# A helical minibinder against a sulfur carrier protein

The surface covered by this binder is a sheet of strands bordered by loops. Two phenylalanines, a leucine and an alanine make it largely nonpolar, charged residues line its rim, and the C-terminal tail extends from one side. It belongs to the sulfur carrier subunit of bacterial molybdopterin synthase.

Target sequence: MQILYFAWVREQVGTAAEDLDLDPPGAATVGALIDLLRARSPRHAQALADRGRLRIAVNQDFATDETPVRPGDEIAIFPPVTGG

Starting binder, 93 residues: SLLERKKRKLAGLLKFFTREMSGEFARMFKKLLKKLENGEFTVYETAKQFIKILIKVIFKYAKEGSKESKKAVKVLEQYLDLVIAIAQEKEND

Predicted starting complex, target first:
Amino acid sequence: MQILYFAWVREQVGTAAEDLDLDPPGAATVGALIDLLRARSPRHAQALADRGRLRIAVNQDFATDETPVRPGDEIAIFPPVTGG
Amino acid sequence: SLLERKKRKLAGLLKFFTREMSGEFARMFKKLLKKLENGEFTVYETAKQFIKILIKVIFKYAKEGSKESKKAVKVLEQYLDLVIAIAQEKEND
């Protein structure tokens, strides 16, 4: 799967893009993926610490923590769009 | 007002992308612009949909992998950052 980071998330993680080779396939969720990414480095852990400051898209659809992720999926991680 | 400023900035960017893109993506940006202008979408719904389309374009060019596509990806990432920043503007920015 390919992961893109945007805005302050990109700056904090230190890269705009990663490839992640998932195992187990197909059963993992966005929530499990975020936990896995947090473990990659201290920068990942810091950038991804507060779930409320993140929004995730899976294959260009906004996702919840329960949304399944599969090998080959396109994941975007970015800050929330807030209303006034 | 802050919302009117955000609306003007998003509309300007949507007009730019409608002109600069072609095919399916130009039609998506044009449709989104019309929804903002006719009041069907709020500023924040417009920003969410704008980000969604930009993510789709970015992934398409990232898969192509050419030197030109990689340059386009970097430019598109900057525009996506800008859309997020516009949506997040506060009155004391």
């Amino acid at each position: 799967m390919q992961i893109l980071y945007f805005a302050w998330v990109r700056e904090q993680v230190g890269t705009a893009a990663e490839d992640l080779d998932l195992d187990p396939p197909g059963a993992a969720t966005v929530g499990a993926l975020i936990d896995l990414l947090r473990a990659r480095s201290p920068r990942h852990a810091q950038a991804l610490a507060d779930r409320g400051r993140l929004r995730i898209a899976v294959n260009q659809d906004f996702a919840t923590d329960e949304t399944p992720v599969r090998p080959g999926d396109e994941i975007a991680i970015f800050p929330p769009v807030t209303g006034g | 007002s802050l919302l009117e400023r955000k609306k003007r900035k998003l509309a300007g960017l949507l007009k730019f992308f409608t002109r600069e893109m072609s095919g399916e993506f130009a039609r998506m940006f044009k449709k989104l612009l019309k929804k903002l202008e006719n009041g069907e979408f709020t500023v924040y719904e417009t920003a969410k949909q704008f980000i969604k389309i930009l993510i789709k374009v970015i992934f398409k060019y990232a898969k192509e992998g050419s030197k030109e596509s990689k340059k386009a990806v970097k430019v598109l990432e900057q525009y996506l950052d800008l859309v997020i920043a516009i949506a997040q503007e506060k009155e004391n920015d």

All structures and binding outcomes here are a model's predictions about the interface, not measurements.

The binder's helix 3 crosses the sheet over target F78, A76, F6 and L4, while helix 4 runs from target F6 and R10 toward the tail. Each trial is compared with the parent, the best design so far.

## Helix 3 across the sheet

Trial 1 substitutes F to R at position 59, where the binder's ring rests on target Q2, L4 and E74. Computed binding goes down sharply. The variant has no reliable pose, so its contacts are unknown. Arginine could in principle pair with target E74, but that apparently cannot replace an aromatic ring lying on the strands.

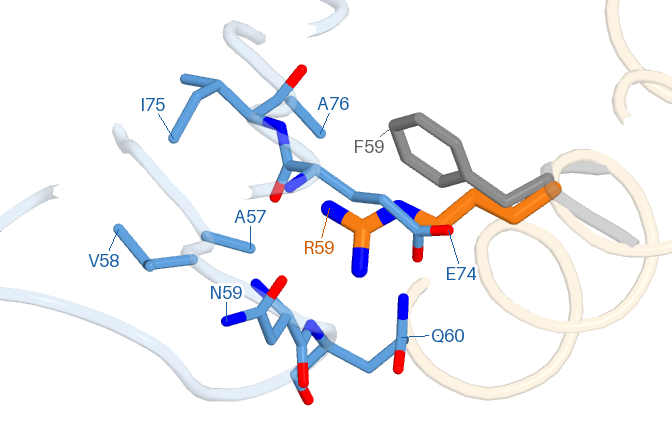
F to R at position 59, overlaid on the parent's pose near target Q60, E74 and I75, with the old side chain gray, the new one orange and target residues blue. Dashes in these pictures mark polar contacts in a single prediction; the discussion ignores those that don't recur across predictions.

Trial 2 changes I to N at position 55, whose side chain sits among target F6, A76 and F78. The substitution is predicted to destabilize the complex. No dependable pose emerges, but an amide would probably find little in this nonpolar patch to repay the loss of its hydrogen bonds to water.

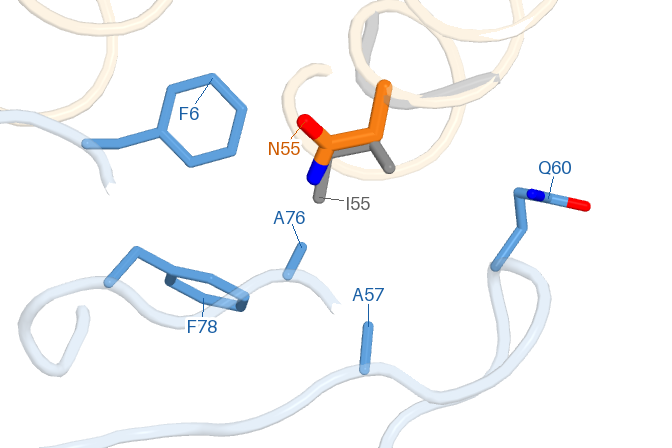
I to N at position 55, overlaid on the parent's pose beside target F6, A76 and F78.

Trial 3 combines K to E at position 48 with A to K at position 62. The original lysine lies against target F62 and V81, and the alanine just grazes target Q2. Computed binding goes up greatly, and this variant becomes the parent. Binder E48 keeps both neighbors and adds a salt bridge to target R55, while binder K62 reaches target L4. Reversing a positive charge near an arginine plausibly turns repulsion into attraction, although this trial cannot divide the credit.

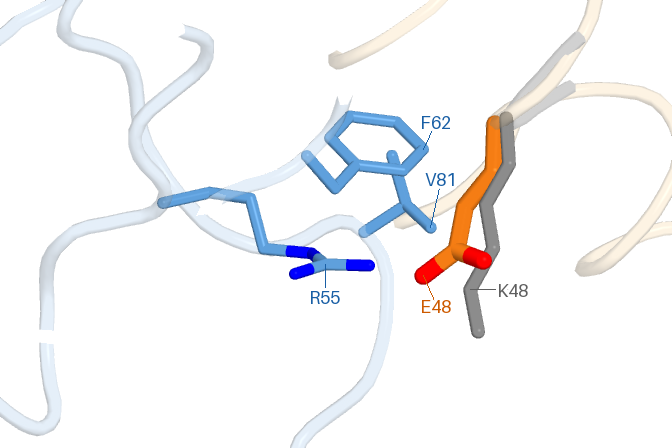
K to E at position 48, with target R55, F62 and V81.

## The borders of the sheet and the tail

Trial 4 pairs F to R at position 59 with E to S at position 77. The phenylalanine covers target Q2, L4 and E74, and the glutamate, on helix 4, leans on target F6. Together they are predicted to destabilize the complex severely, leaving no trustworthy pose. The arginine could account for this, given trial 1, so little is learned about the serine.

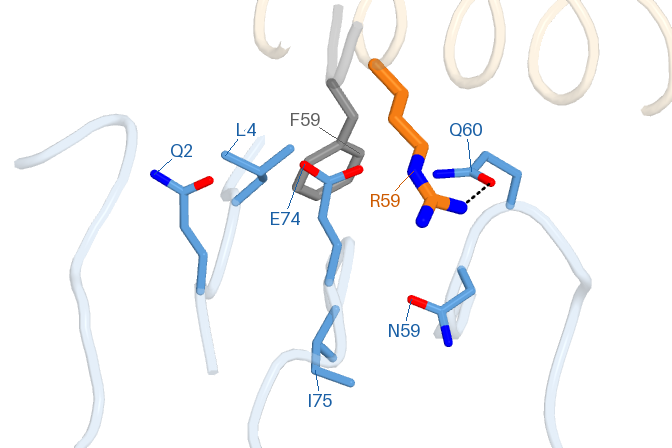
F to R at position 59, near target Q2, L4 and E74.

Trial 5 makes Y to S at position 44, which touches target T82, and E to L at position 77, beside target F6. A large drop in computed binding follows. The serine meets target G83 and the leucine stays on target F6, but binder I58 loses that ring and binder D81 no longer rests against target A7. The helices may sit differently, and either substitution could be responsible.

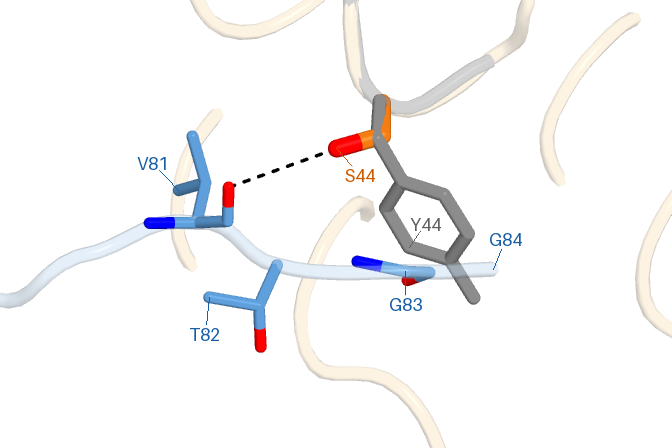
Y to S at position 44, beside the target tail from V81 to G84.

Trial 6 changes K to T at position 62, where the lysine lies along target L4. Computed binding goes down. Threonine only brushes target Q2, much as alanine did. Reach seems to matter here: lysine's long hydrocarbon stem can cover a leucine that shorter side chains miss.

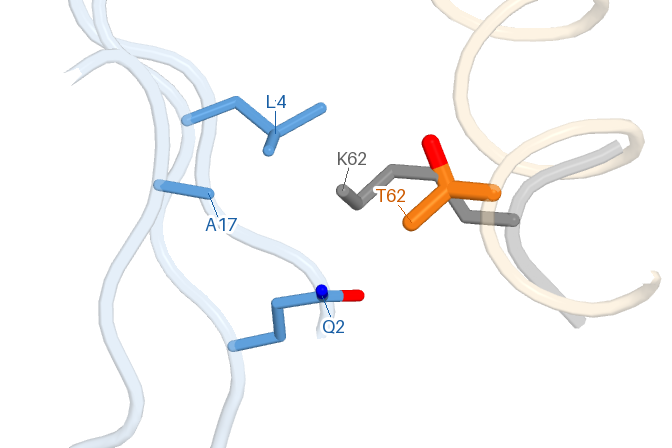
K to T at position 62, with target Q2, L4 and A17.

Trial 7 makes Y to S at position 44 alone, removing the ring that contacts target T82. This is predicted to destabilize the complex. Serine forms a hydrogen bond to the backbone of target G83, probably a poor exchange for a broad aromatic surface. The loss is smaller than in trial 5, suggesting that leucine at position 77 added to the cost there.

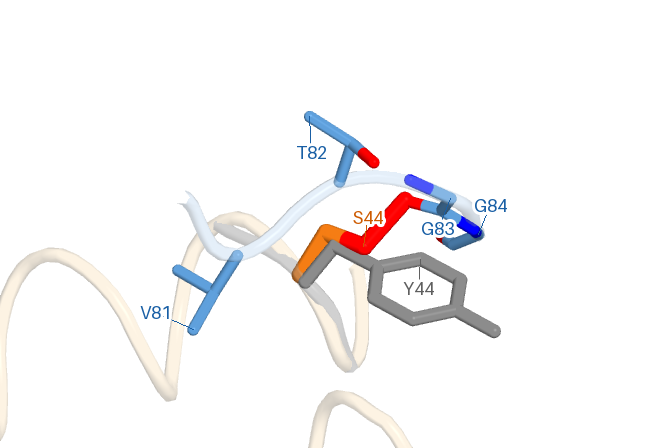
Y to S at position 44, with target V81, T82, G83 and G84.

Trial 8 substitutes F to I at position 59, over target Q2, L4 and E74. Computed binding falls steeply. Isoleucine retains target L4 and E74 and trades Q2 for Q60. Nonpolar character alone seems insufficient, perhaps because a branched side chain fits this surface less well than a flat ring.

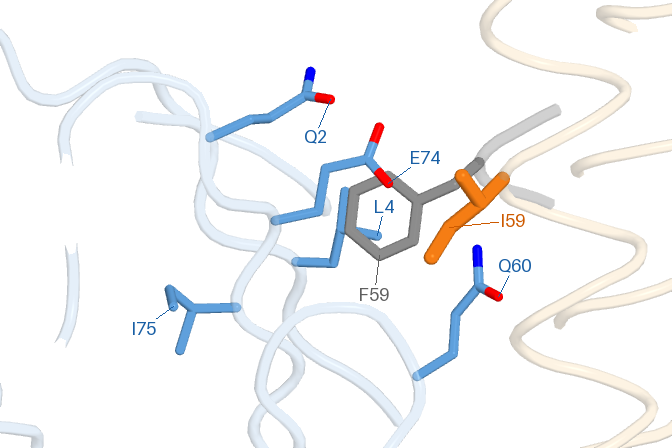
F to I at position 59, among target Q2, L4, Q60 and E74.

Trial 9 changes E to I at position 48, where glutamate pairs with target R55 and touches target F62 and V81. The change is predicted to destabilize the complex strongly. Isoleucine preserves both nonpolar contacts but cannot make the salt bridge. This points to the charge pair as the main contribution of the position.

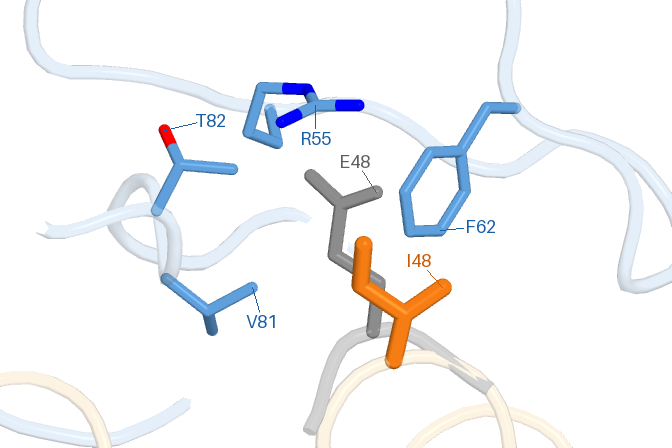
E to I at position 48, facing target R55, F62 and V81.

Trial 10 combines A to L at position 47 with I to M at position 84. The alanine lightly touches target V81, and the isoleucine skims target A7, F78, P79 and V81. Computed binding goes down by a wide margin. Leucine now meets target V81 and methionine target P79, but binder E77 leaves target F6, and binder D81 loses its hold on target A7, including a backbone hydrogen bond. Added bulk at either site may push helix 4 out of place.

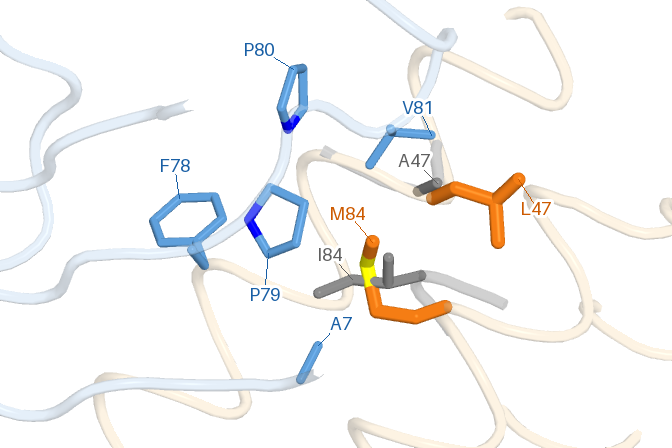
I to M at position 84 and A to L at position 47, near target A7, F78, P79 and V81.

Trial 11 substitutes K to T at position 63, the salt-bridge partner of target E74. Computed binding declines. Threonine makes no lasting contact with the target, presumably because it lacks both the length and the charge to engage the glutamate.

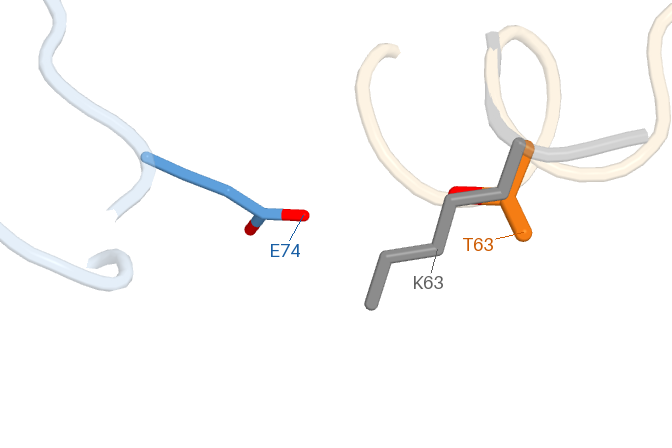
K to T at position 63, opposite target E74.

Trial 12 joins K to S at position 52 with I to V at position 84. The lysine pairs with target D61 and lies on target F62, while the isoleucine sits loosely by target A7, F78, P79 and V81. The pair is predicted to destabilize the complex. Valine settles against target P79 and V81, but serine scarcely reaches target Q60, and binder D81 fits less closely against target A7. Lost coverage at position 52 is a possible cause, though neither substitution is tested alone.

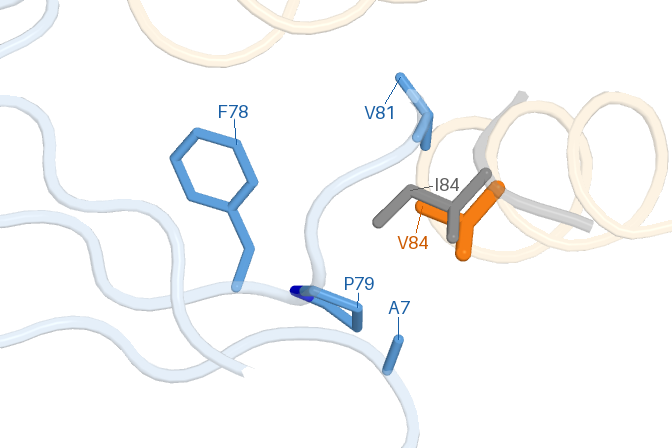
I to V at position 84, with target A7, F78, P79 and V81.

## Target F6 and the Q60 loop

Trial 13 makes E to S at position 77 alone, where glutamate abuts target F6. Computed binding rises sharply, and the serine is carried forward. It still touches target F6, and binder I84 closes onto target F78 and P79, although binder I55 and F59 lose contact with target F6 and Q2, respectively. A small, neutral residue may let helix 4 settle better than either glutamate or leucine does. The result also implicates the arginine in trial 4.

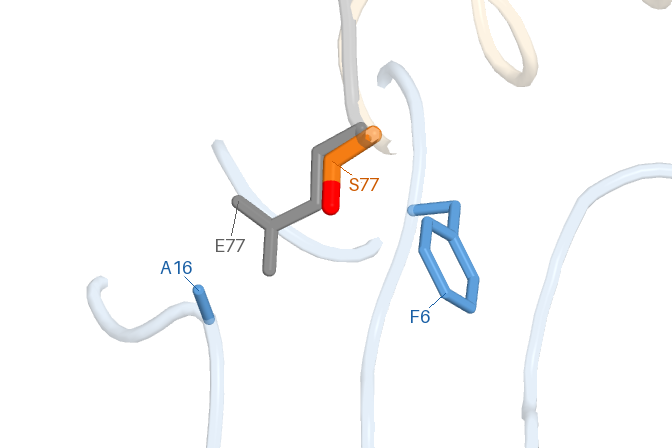
E to S at position 77, near target F6 and A16.

Trial 14 changes K to L at position 52, where lysine forms a salt bridge with target D61 and contacts target F62. The substitution is predicted to stabilize the complex and joins the parent. Leucine gives up the charge pair and nestles against target Q60 and F62. An exposed salt bridge competes with water, so nonpolar coverage of this loop may be worth more. The serine of trial 12 offered neither.

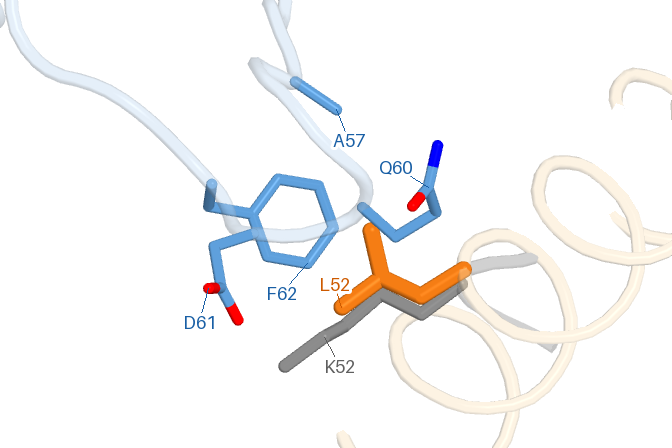
K to L at position 52, beside target Q60, D61 and F62.

Trial 15 substitutes F to H at position 59, which in this parent rests on target L4 and E74. Computed binding is essentially unchanged, and phenylalanine stays. Histidine forms hydrogen bonds to target Q60 and E74, and binder K56 gains one to the backbone of target Q60. Meanwhile, the contact with target L4 disappears, as does the salt bridge from binder K63. These changes may cancel, and histidine notably keeps the aromatic ring that arginine and isoleucine lack.

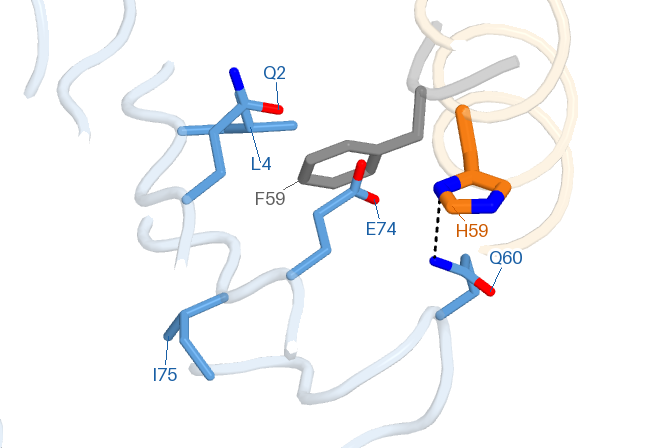
F to H at position 59, with target L4, Q60 and E74.

## The aromatic center and target V81

Trial 16 changes I to G at position 55, in the patch formed by target F6, A76 and F78. Computed binding drops heavily. Glycine makes only a glancing contact with target Q60, and binder I84 loses target F78. Removing the side chain probably leaves a central cavity, and glycine may also loosen the helix.

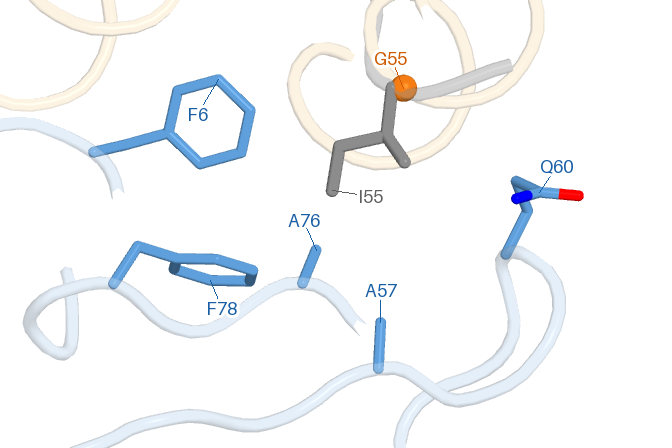
I to G at position 55, over target F6, A76 and F78.

Trial 17 makes A to T at position 87, next to target V81. Computed binding holds about level, so the parent is retained. Threonine touches the same valine and finds no new partner, suggesting that its extra atoms add little to the interface.

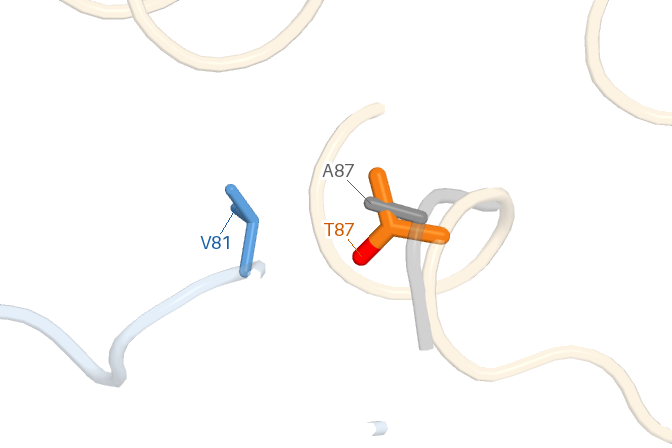
A to T at position 87, beside target V81.

Trial 18 substitutes L to W at position 80, where leucine presses on target F6. This is predicted to destabilize the complex. Tryptophan spans target F6 and F78, but binder S77 loses target F6, and binder I84 shifts from target F78 and P79 to V81. The large ring seems to gain its contact by displacing its neighbors.

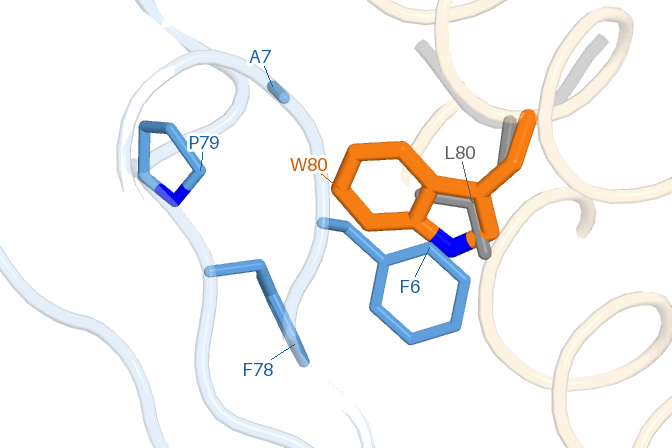
L to W at position 80, among target F6, A7, F78 and P79.

Trial 19 changes A to M at position 87, where alanine adjoins target V81. There is no appreciable change in computed binding, and alanine remains. Methionine also contacts only that valine, as expected of an edge position where extra bulk can point into solvent.

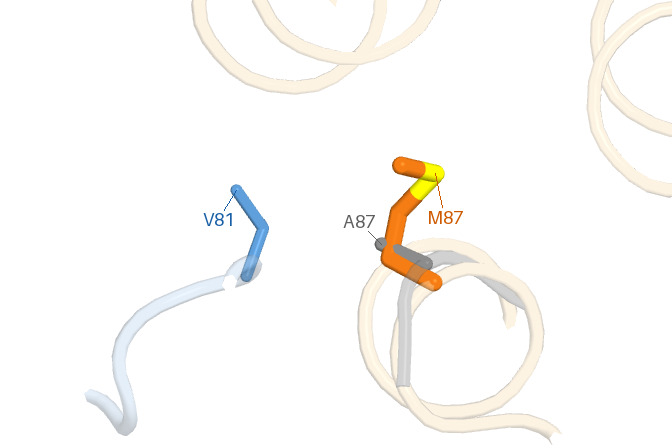
A to M at position 87, beside target V81.

## The whole interface

The best design is the variant from trial 14. It carries K to E at position 48, K to L at position 52, A to K at position 62 and E to S at position 77. Its computed binding is far above that of the start, and its interface is predicted with confidence.

Final binder: SLLERKKRKLAGLLKFFTREMSGEFARMFKKLLKKLENGEFTVYETAEQFILILIKVIFKYKKEGSKESKKAVKVLSQYLDLVIAIAQEKEND

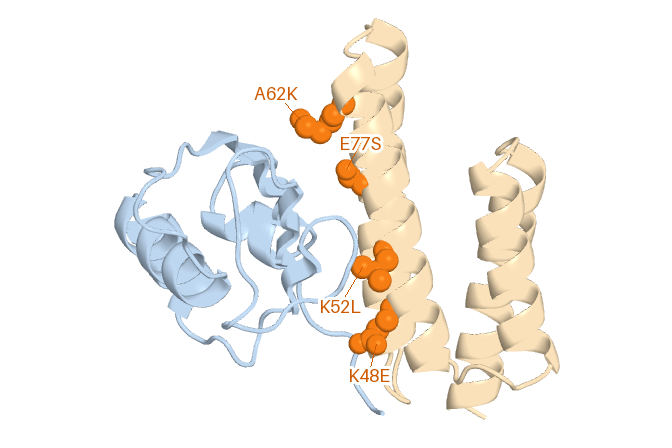
The final complex, with the target pale blue, the binder pale orange and side chains that differ from the start as orange spheres.

The predictions favor a closely fitted nonpolar center. On helix 3, this means isoleucine at position 55 over target F6, A76 and F78, and a flat ring, phenylalanine or histidine, at position 59. Around that center they favor glutamate at position 48 facing target R55, lysine at position 63 facing target E74, and a side chain at position 62 long enough to reach target L4. Leucine at position 52 suits the target's Q60 loop, and tyrosine at position 44 suits its tail.

On helix 4, the predictions favor modest size: serine at position 77, leucine at position 80 and isoleucine at position 84, with binder D81 left in reach of target A7 and R10. Position 87 tolerates alanine, threonine or methionine. They disfavor asparagine or glycine at position 55, loss of the ring at position 59, loss of the charge at position 48 or 63, and added bulk that gains one contact at the expense of its neighbors.